Client: My target is the AbiEi antitoxin C-terminal domain-containing protein from Mycobacteriales, and my binder is a nanobody.

Target sequence: MASYTHSRMRQGRDLVVDPQSHAGEVARFLNHVVRGPGRQDCWLWTGAIGSDGYGRFALRRGGWRQVGMVRPSRYALALALAGQPLPGEVRALHECDVTLCVRVVTEQELVAGVRPHVTAGTQRENMEQMVARGRGGGRPRLIARGAGLRARRERALALREAVRSGWDSAAVEEAMLGGQPRLW

Starting nanobody: QVQLQQSGGGLVQAGGSLRLSCAASGRTFDIAAVGWFRQAPGKEREFVGGIVRNVRLITYADSVRGRFTISRDDAKATVYLQMNSLKPEDTAVYYCATALGLGLLDRPENYDIWGQGTQVTVSS

Predicted structure:
Amino acid sequence: MASYTHSRMRQGRDLVVDPQSHAGEVARFLNHVVRGPGRQDCWLWTGAIGSDGYGRFALRRGGWRQVGMVRPSRYALALALAGQPLPGEVRALHECDVTLCVRVVTEQELVAGVRPHVTAGTQRENMEQMVARGRGGGRPRLIARGAGLRARRERALALREAVRSGWDSAAVEEAMLGGQPRLW
Amino acid sequence: QVQLQQSGGGLVQAGGSLRLSCAASGRTFDIAAVGWFRQAPGKEREFVGGIVRNVRLITYADSVRGRFTISRDDAKATVYLQMNSLKPEDTAVYYCATALGLGLLDRPENYDIWGQGTQVTVSS
């Protein structure tokens, strides 16, 4: 029963990003990314932000009826796959808990101890990851006072503003914490 | 260099299950991807599924999607192929393979090191 349910529930569009044939699109994508200078820092999307606190990247492809919107984190995964299709049912997981993050850590970086940021997963794994991170070990929690979509979007907007003129580590940390000291 | 040791396989009735293992040793930190392939008598080698290590992408051929599951144990440097709801047409020699550089997963020529093969036989 469960073995064929996956294909029936597939709803997203596969995404292929080839650095050669999509070079202009990739350049436009990268122009919206500010990379943190530290070994463990996020790379932040600075383009459009949706009501859910995630980024939006507009692109046009042959065979598409209209300009499509994709999450920048999903675009980053497809770019890291260098032509290997990213299936529509695969979600971008934010191991760093930062919705604007587009960093896909390389194999060499993982071996060197850089923690993962954006990885591929299923909807179920995404839900389980969110629950498991409810008690973070030094980074701000996703849930702020009053929590929900509005708070997530406000944090994303603050982060985008914090890097408007380039990476500012103090401003980024303040945006992550909402300007309040840690109580634990 | 990388060495691969496959295990599992055997004879099973239709509807049954088997788990194949692919244990890597040596310079395993160089592995970018692991693929599973199979070859039935008189047929060309066909892609079953694969995993891209750093992004944690797992993908499957349409013929096995929903019935087969790839998983990994990073501590043991081992990738597994869980095969459920097996059919006689799944009968084949199954191979795992590793790629040191990332290319399309369903292309055998993109893989550098191949396991020895494991026979799976599904009786009707």

How does this design sit on the target?

Consultant: Mainly through CDR2, with help from CDR3. All structures and binding effects here are computed, not measured. Numbering runs sequentially along each chain and follows no antibody scheme.

The binder's V52, V55, L57 and L102 gather around L81 on a target helix. V55 also meets target L77 and makes a backbone hydrogen bond with target A120, while L57 reaches target P87 and V90. Binder N54 hydrogen-bonds to the backbone of target V105, and the backbone of binder L105 bonds to target Q84. The binder's R56 and R65 form salt bridges with the target's E95 and E89, respectively.

Each trial makes replacements in the working design, meaning the best so far, and is compared with it.

Client: The first trial pairs I31Y with L104R. What happens?

Consultant: Affinity is expected to stay about the same, so the starting design remains the working design. Binder position 31 in CDR1 only grazes target E107 with either side chain. Likewise, position 104 in CDR3 stays at the fringe of the target loop G83, Q84 and P85. Elsewhere, binder D30 comes near the like charge of target E107, and binder V55 loses contact with target L81. Neither new side chain finds a firm partner.

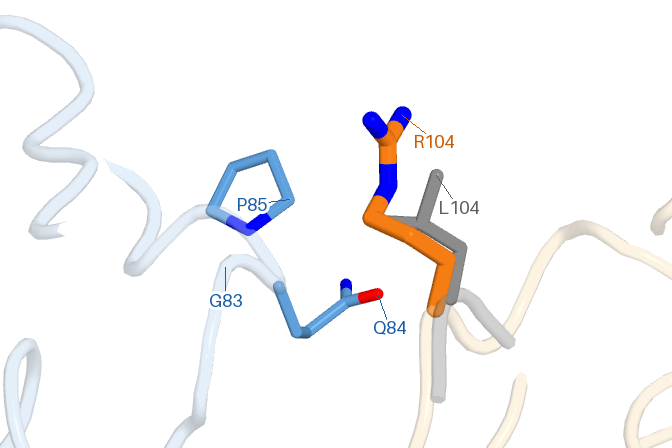
L104R beside target G83, Q84 and P85, with the old side chain in gray, the new one in orange and target residues in blue. Each close-up shows one of several predicted models, with close polar atoms joined by dashes; some don't hold up in repeat predictions, and the text doesn't count them.

Client: What about L104G alone?

Consultant: It is expected to reduce affinity greatly and is dropped. The leucine only brushes target G83, Q84 and P85, yet with glycine the binder has no reliable modelled placement. Such light contacts do not explain the loss. Glycine frees the backbone, so it may loosen the stretch of CDR3 that presents L102 and L105.

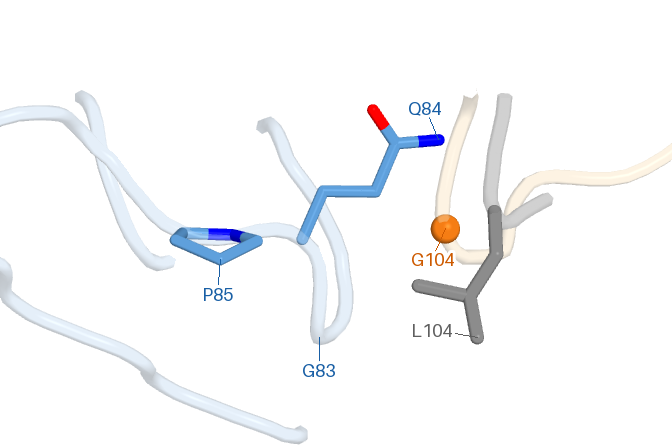
L104G with target G83, Q84 and P85.

Client: And A32V, in CDR1?

Consultant: This replacement is expected to enhance affinity, and it enters the working design. Neither alanine nor valine keeps a steady contact with the target, so the interface offers no direct explanation. The larger side chain might help settle the binder's own loops.

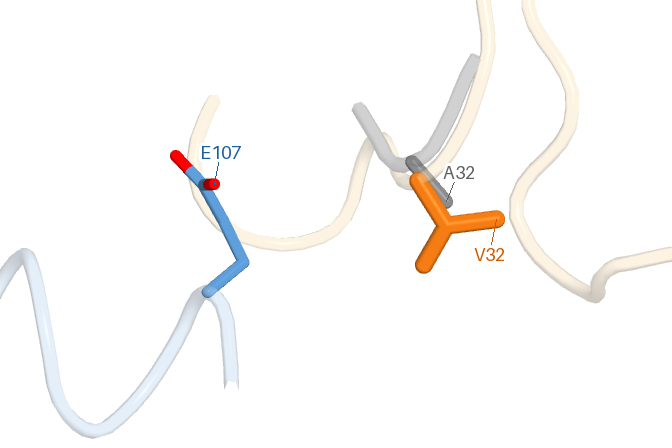
A32V with target E107.

Client: How do N54M and V55L fare together in CDR2?

Consultant: The pair is expected to reduce affinity sharply, so neither is kept. In the working design, N54 bonds to the backbone of target V105 and lies against target T106 and E107. Binder V55 touches target L81 and pairs its backbone with target A120. The variant cannot be placed with confidence. Methionine lacks asparagine's hydrogen-bonding amide, and leucine may be too bulky for the valine's space, but their effects cannot be separated.

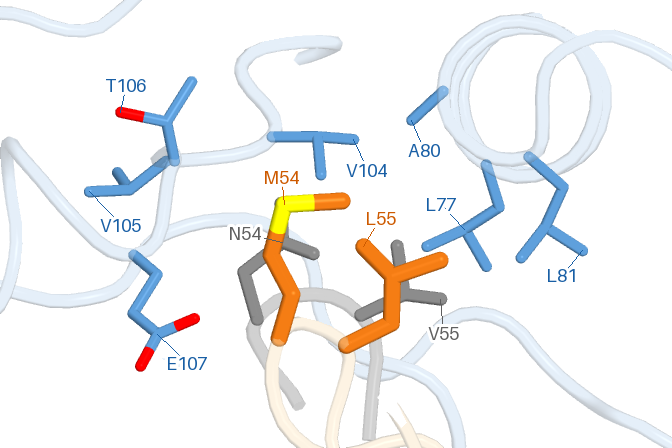
N54M and V55L with target L77, A80, L81 and V104 through E107.

Client: What does L57V do in the same loop?

Consultant: It is expected to reduce affinity by a wide margin, and leucine stays. Binder L57 rests on a hydrophobic patch formed by target L81, P87 and V90, whereas the valine variant has no dependable binding position. Valine is also hydrophobic, but it is shorter and branches next to the backbone, so it probably cannot reach across that patch.

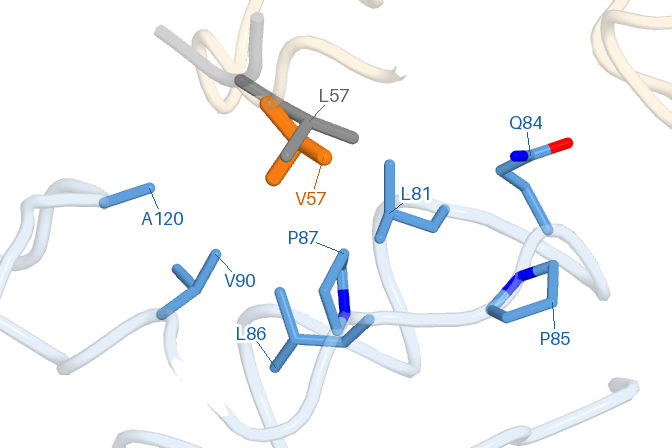
L57V with target L81, Q84 through P87, V90 and A120.

Client: Suppose R56K is combined with L102W.

Consultant: That is expected to reduce affinity greatly, leaving the working design as it is. Binder R56 in CDR2 forms a salt bridge with target E95 and leans on target T119, while L102 in CDR3 meets target L81. No convincing complex emerges after the replacements. Lysine keeps the charge but loses arginine's broad hydrogen-bonding group, and tryptophan may crowd the target helix. Either or both could be responsible.

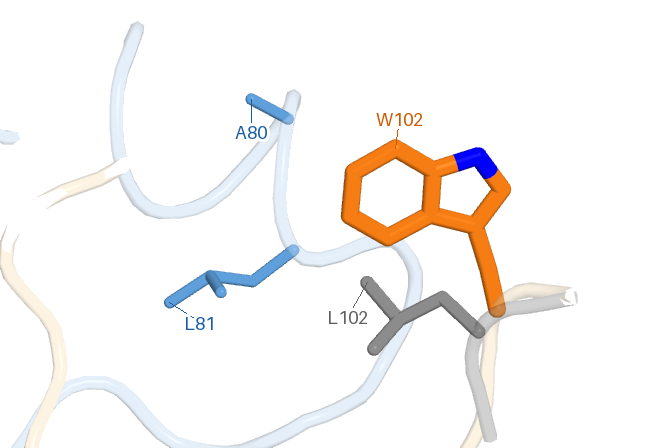
L102W laid onto the earlier design's pose, with target A80 and L81.

Client: L104G comes up again, now with V32 present. What is the result?

Consultant: Once more it is expected to reduce affinity steeply, and it is set aside. The leucine's faint contact with target G83, Q84 and P85 again gives way to an uncertain placement. Whatever A32V contributes does not appear to compensate for glycine here.

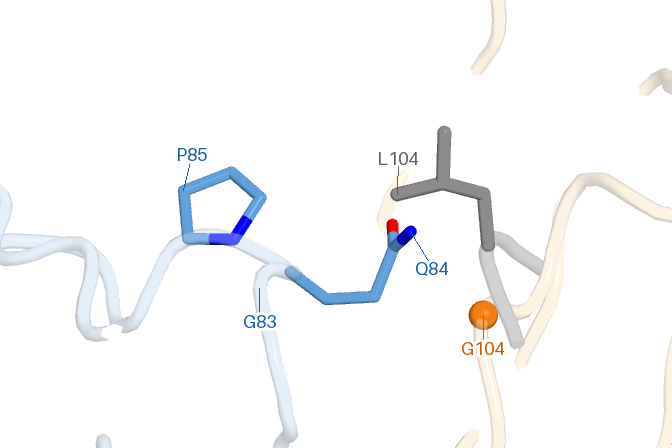
L104G near target G83, Q84 and P85.

Client: And L104Y at that position?

Consultant: Tyrosine is also expected to reduce affinity greatly, so L104 remains. Where leucine skims the target loop from G83 to P85, the variant yields no trustworthy arrangement. Arginine is tolerated here, at least alongside I31Y, while glycine and tyrosine are not. CDR3 may need a substantial side chain without a rigid ring at this position, though the target contacts do not show why.

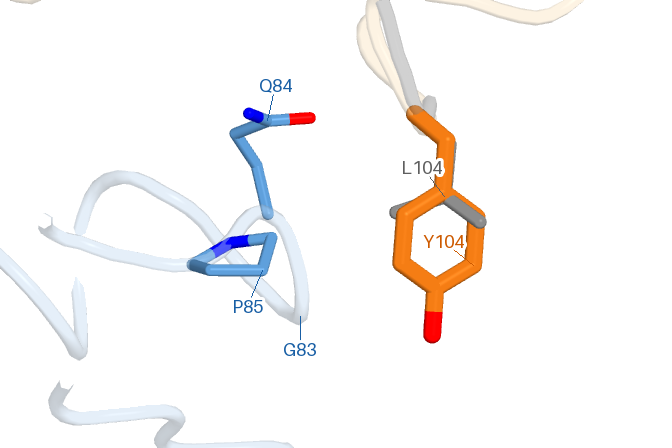
L104Y laid onto the earlier design's pose, with target G83, Q84 and P85.

Client: What comes of T59Y, at the end of CDR2?

Consultant: It is expected to enhance affinity and joins A32V in the working design. Threonine hardly reaches target Q84. Tyrosine lies against target Q84 and P87 and hydrogen-bonds to the backbone of target P85. An aromatic ring suits the nonpolar face of proline, and a hydroxyl suits exposed loop backbone. These gains seem to outweigh the contacts lost between binder V55 and target L81 and between binder R56 and target T119.

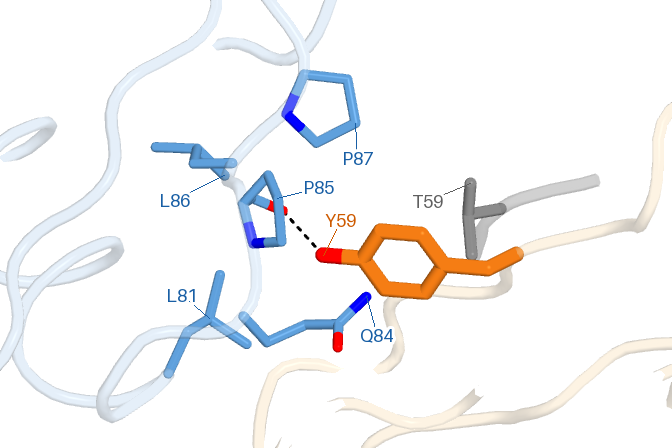
T59Y with target L81 and Q84 through P87.

Client: How about G101R in CDR3?

Consultant: Arginine there is expected to enhance affinity, and it is carried forward. Position 101 has no consistent target contact before or after, so the contacts leave this unexplained. Replacing glycine could restrain CDR3, or the charge could act at a distance, but both ideas are conjecture.

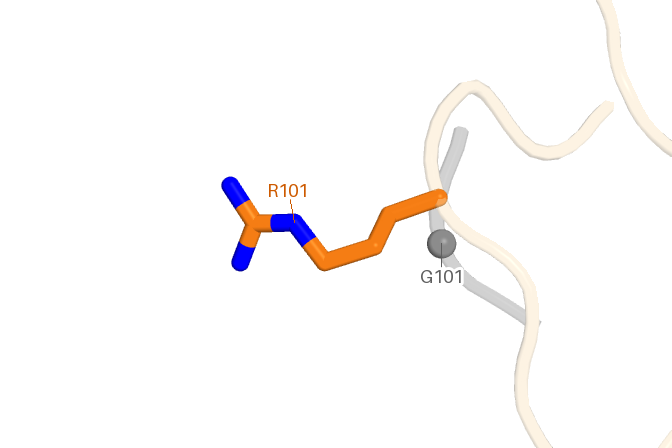
G101R, with no target residue close enough to be drawn.

Client: The next trial has I31A in CDR1 and R53H in CDR2. Where does that lead?

Consultant: Together they are expected to enhance affinity, and both are adopted. Binder position 31 remains in glancing contact with target E107. At position 53, histidine gives up arginine's salt bridge with E107 but still lies against it, and adds a hydrogen bond to target Y4.

The binder also shifts. Its framework R72 now forms a salt bridge with target E107, and its V55 and R56 regain target L81 and T119, respectively. Meanwhile, binder N54 loses a backbone hydrogen bond to target E107, and binder L57 leaves target L81. The compact histidine may allow a better overall seating, but neither replacement can take the credit alone.

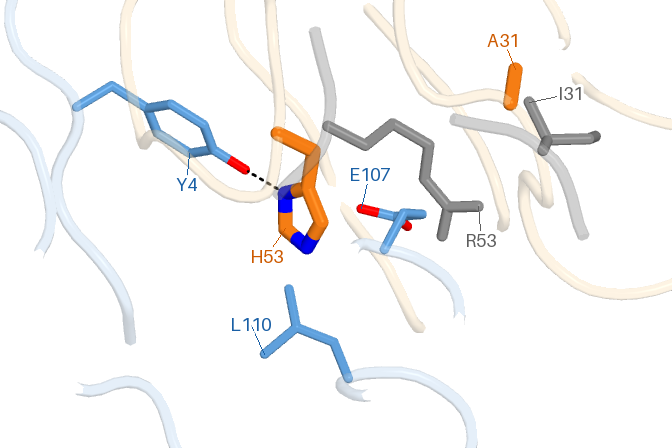
R53H and I31A with target Y4, E107 and L110.

Client: What is the effect of V52T in CDR2?

Consultant: It is expected to reduce affinity severely and is not retained. Threonine has nearly valine's shape and still touches target L81, but the neighbouring contacts change. Binder N54 loses its bond to target V105 and its contact with T106. Binder V55 picks up target A80 but loses its backbone bond with A120, and binder D74 approaches the like charge of target E107. A hydroxyl in this hydrophobic cluster plausibly disturbs how CDR2 sits.

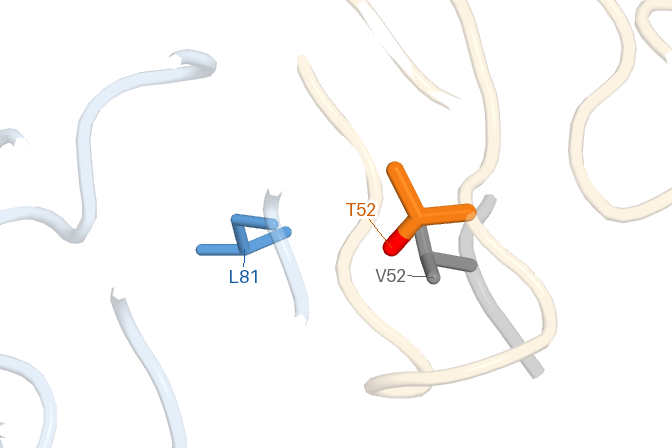
V52T with target L81.

Client: And H53I with L102Q?

Consultant: This combination is expected to reduce affinity, so H53 and L102 stay. Isoleucine keeps contact with target E107 but cannot make histidine's hydrogen bond to target Y4. Glutamine still meets target L81 and adds A82, though it brings a polar group to a nonpolar surface. The binder shifts, and its L57 returns to target L81. However, its V55 loses target L81 and the backbone bond with A120, and its R56 loses target T119. The cost could come from either replacement.

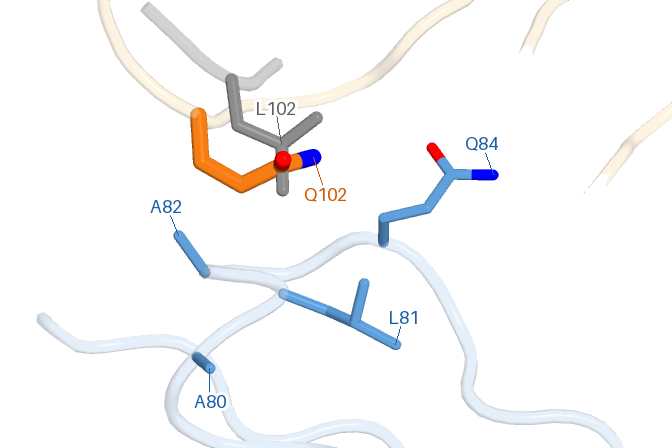
L102Q with target A80, L81, A82 and Q84.

Client: What happens with Y59V?

Consultant: Valine is expected to reduce affinity, and the working design keeps tyrosine. By now binder Y59 contacts target M9 as well as Q84 and P87, and bonds to the backbone of target P85. Valine only brushes Q84 and P87, and the salt bridge from binder R72 to target E107 disappears. New contacts from binder V32 to target E107 and binder L57 to target L81 apparently do not make up for this. With threonine also faring worse than tyrosine, the position seems to reward reach.

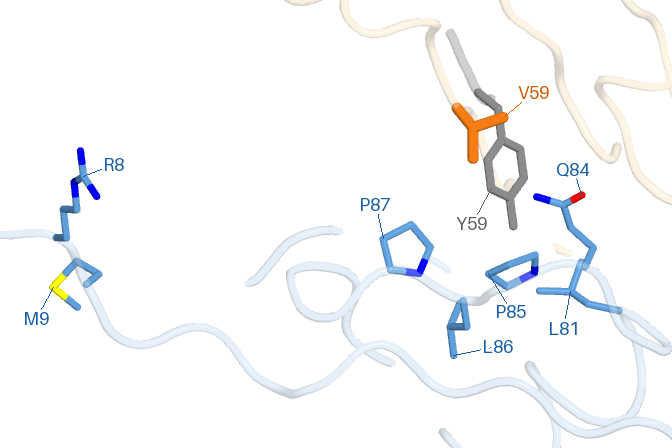
Y59V with target R8, M9, L81 and Q84 through P87.

Client: How does L57M compare?

Consultant: Expected affinity is essentially unchanged, so the working design keeps leucine. In the current seating, binder L57 lies against target T5 and A120. Methionine keeps A120 and trades T5 for target L86, P87 and V90. Taken with L57V, this suggests that a sufficiently long hydrophobic side chain matters more than exactly which neighbours it touches.

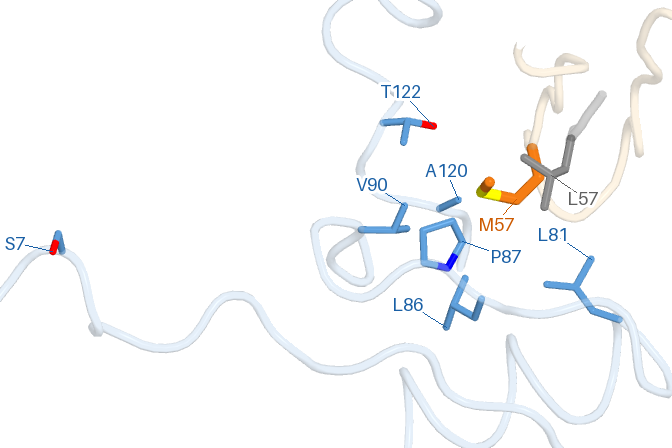
L57M with target S7, L81, L86, P87, V90, A120 and T122.

Client: Which design comes out best overall?

Consultant: The one carrying I31A, A32V, R53H, T59Y and G101R. Together these are expected to enhance affinity greatly over the start, and the interface is predicted with confidence.

Final nanobody: QVQLQQSGGGLVQAGGSLRLSCAASGRTFDAVAVGWFRQAPGKEREFVGGIVHNVRLIYYADSVRGRFTISRDDAKATVYLQMNSLKPEDTAVYYCATALRLGLLDRPENYDIWGQGTQVTVSS

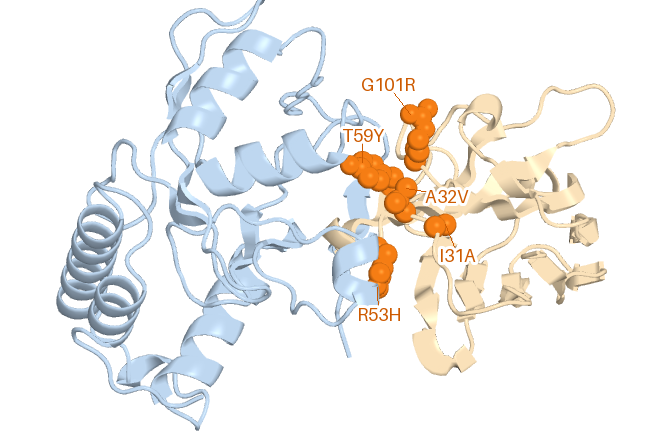
The whole final complex, with the target in pale blue, the binder in pale orange and side chains that differ from the start as orange spheres.

Client: So what does this target want from a binder?

Consultant: The predictions favor a hydrophobic cluster around target L81, supplied by binder V52, V55 and L102, with leucine or methionine nearby at 57. They also favor backbone pairing: in the final model, binder R56, I58 and Y60 run along the target from T5 to M9, and binder V55 bonds to target A120.

Around that core, they favor side chains that both fit and hydrogen-bond. Binder Y59 reaches the target's Q84 to P87 loop, and N54 holds the backbone of target V105. Binder H53, introduced with A31, bonds to target Y4, while R72 supplies a positive partner for target E107. The binder's V32 and G101R replacement are favored too, despite having no steady target contact.

The predictions argue against a polar side chain at binder position 52, short branched ones at 57 or 59, and glycine or tyrosine at 104. They also disfavor N54M with V55L, R56K with L102W, and H53I with L102Q, though only as pairs.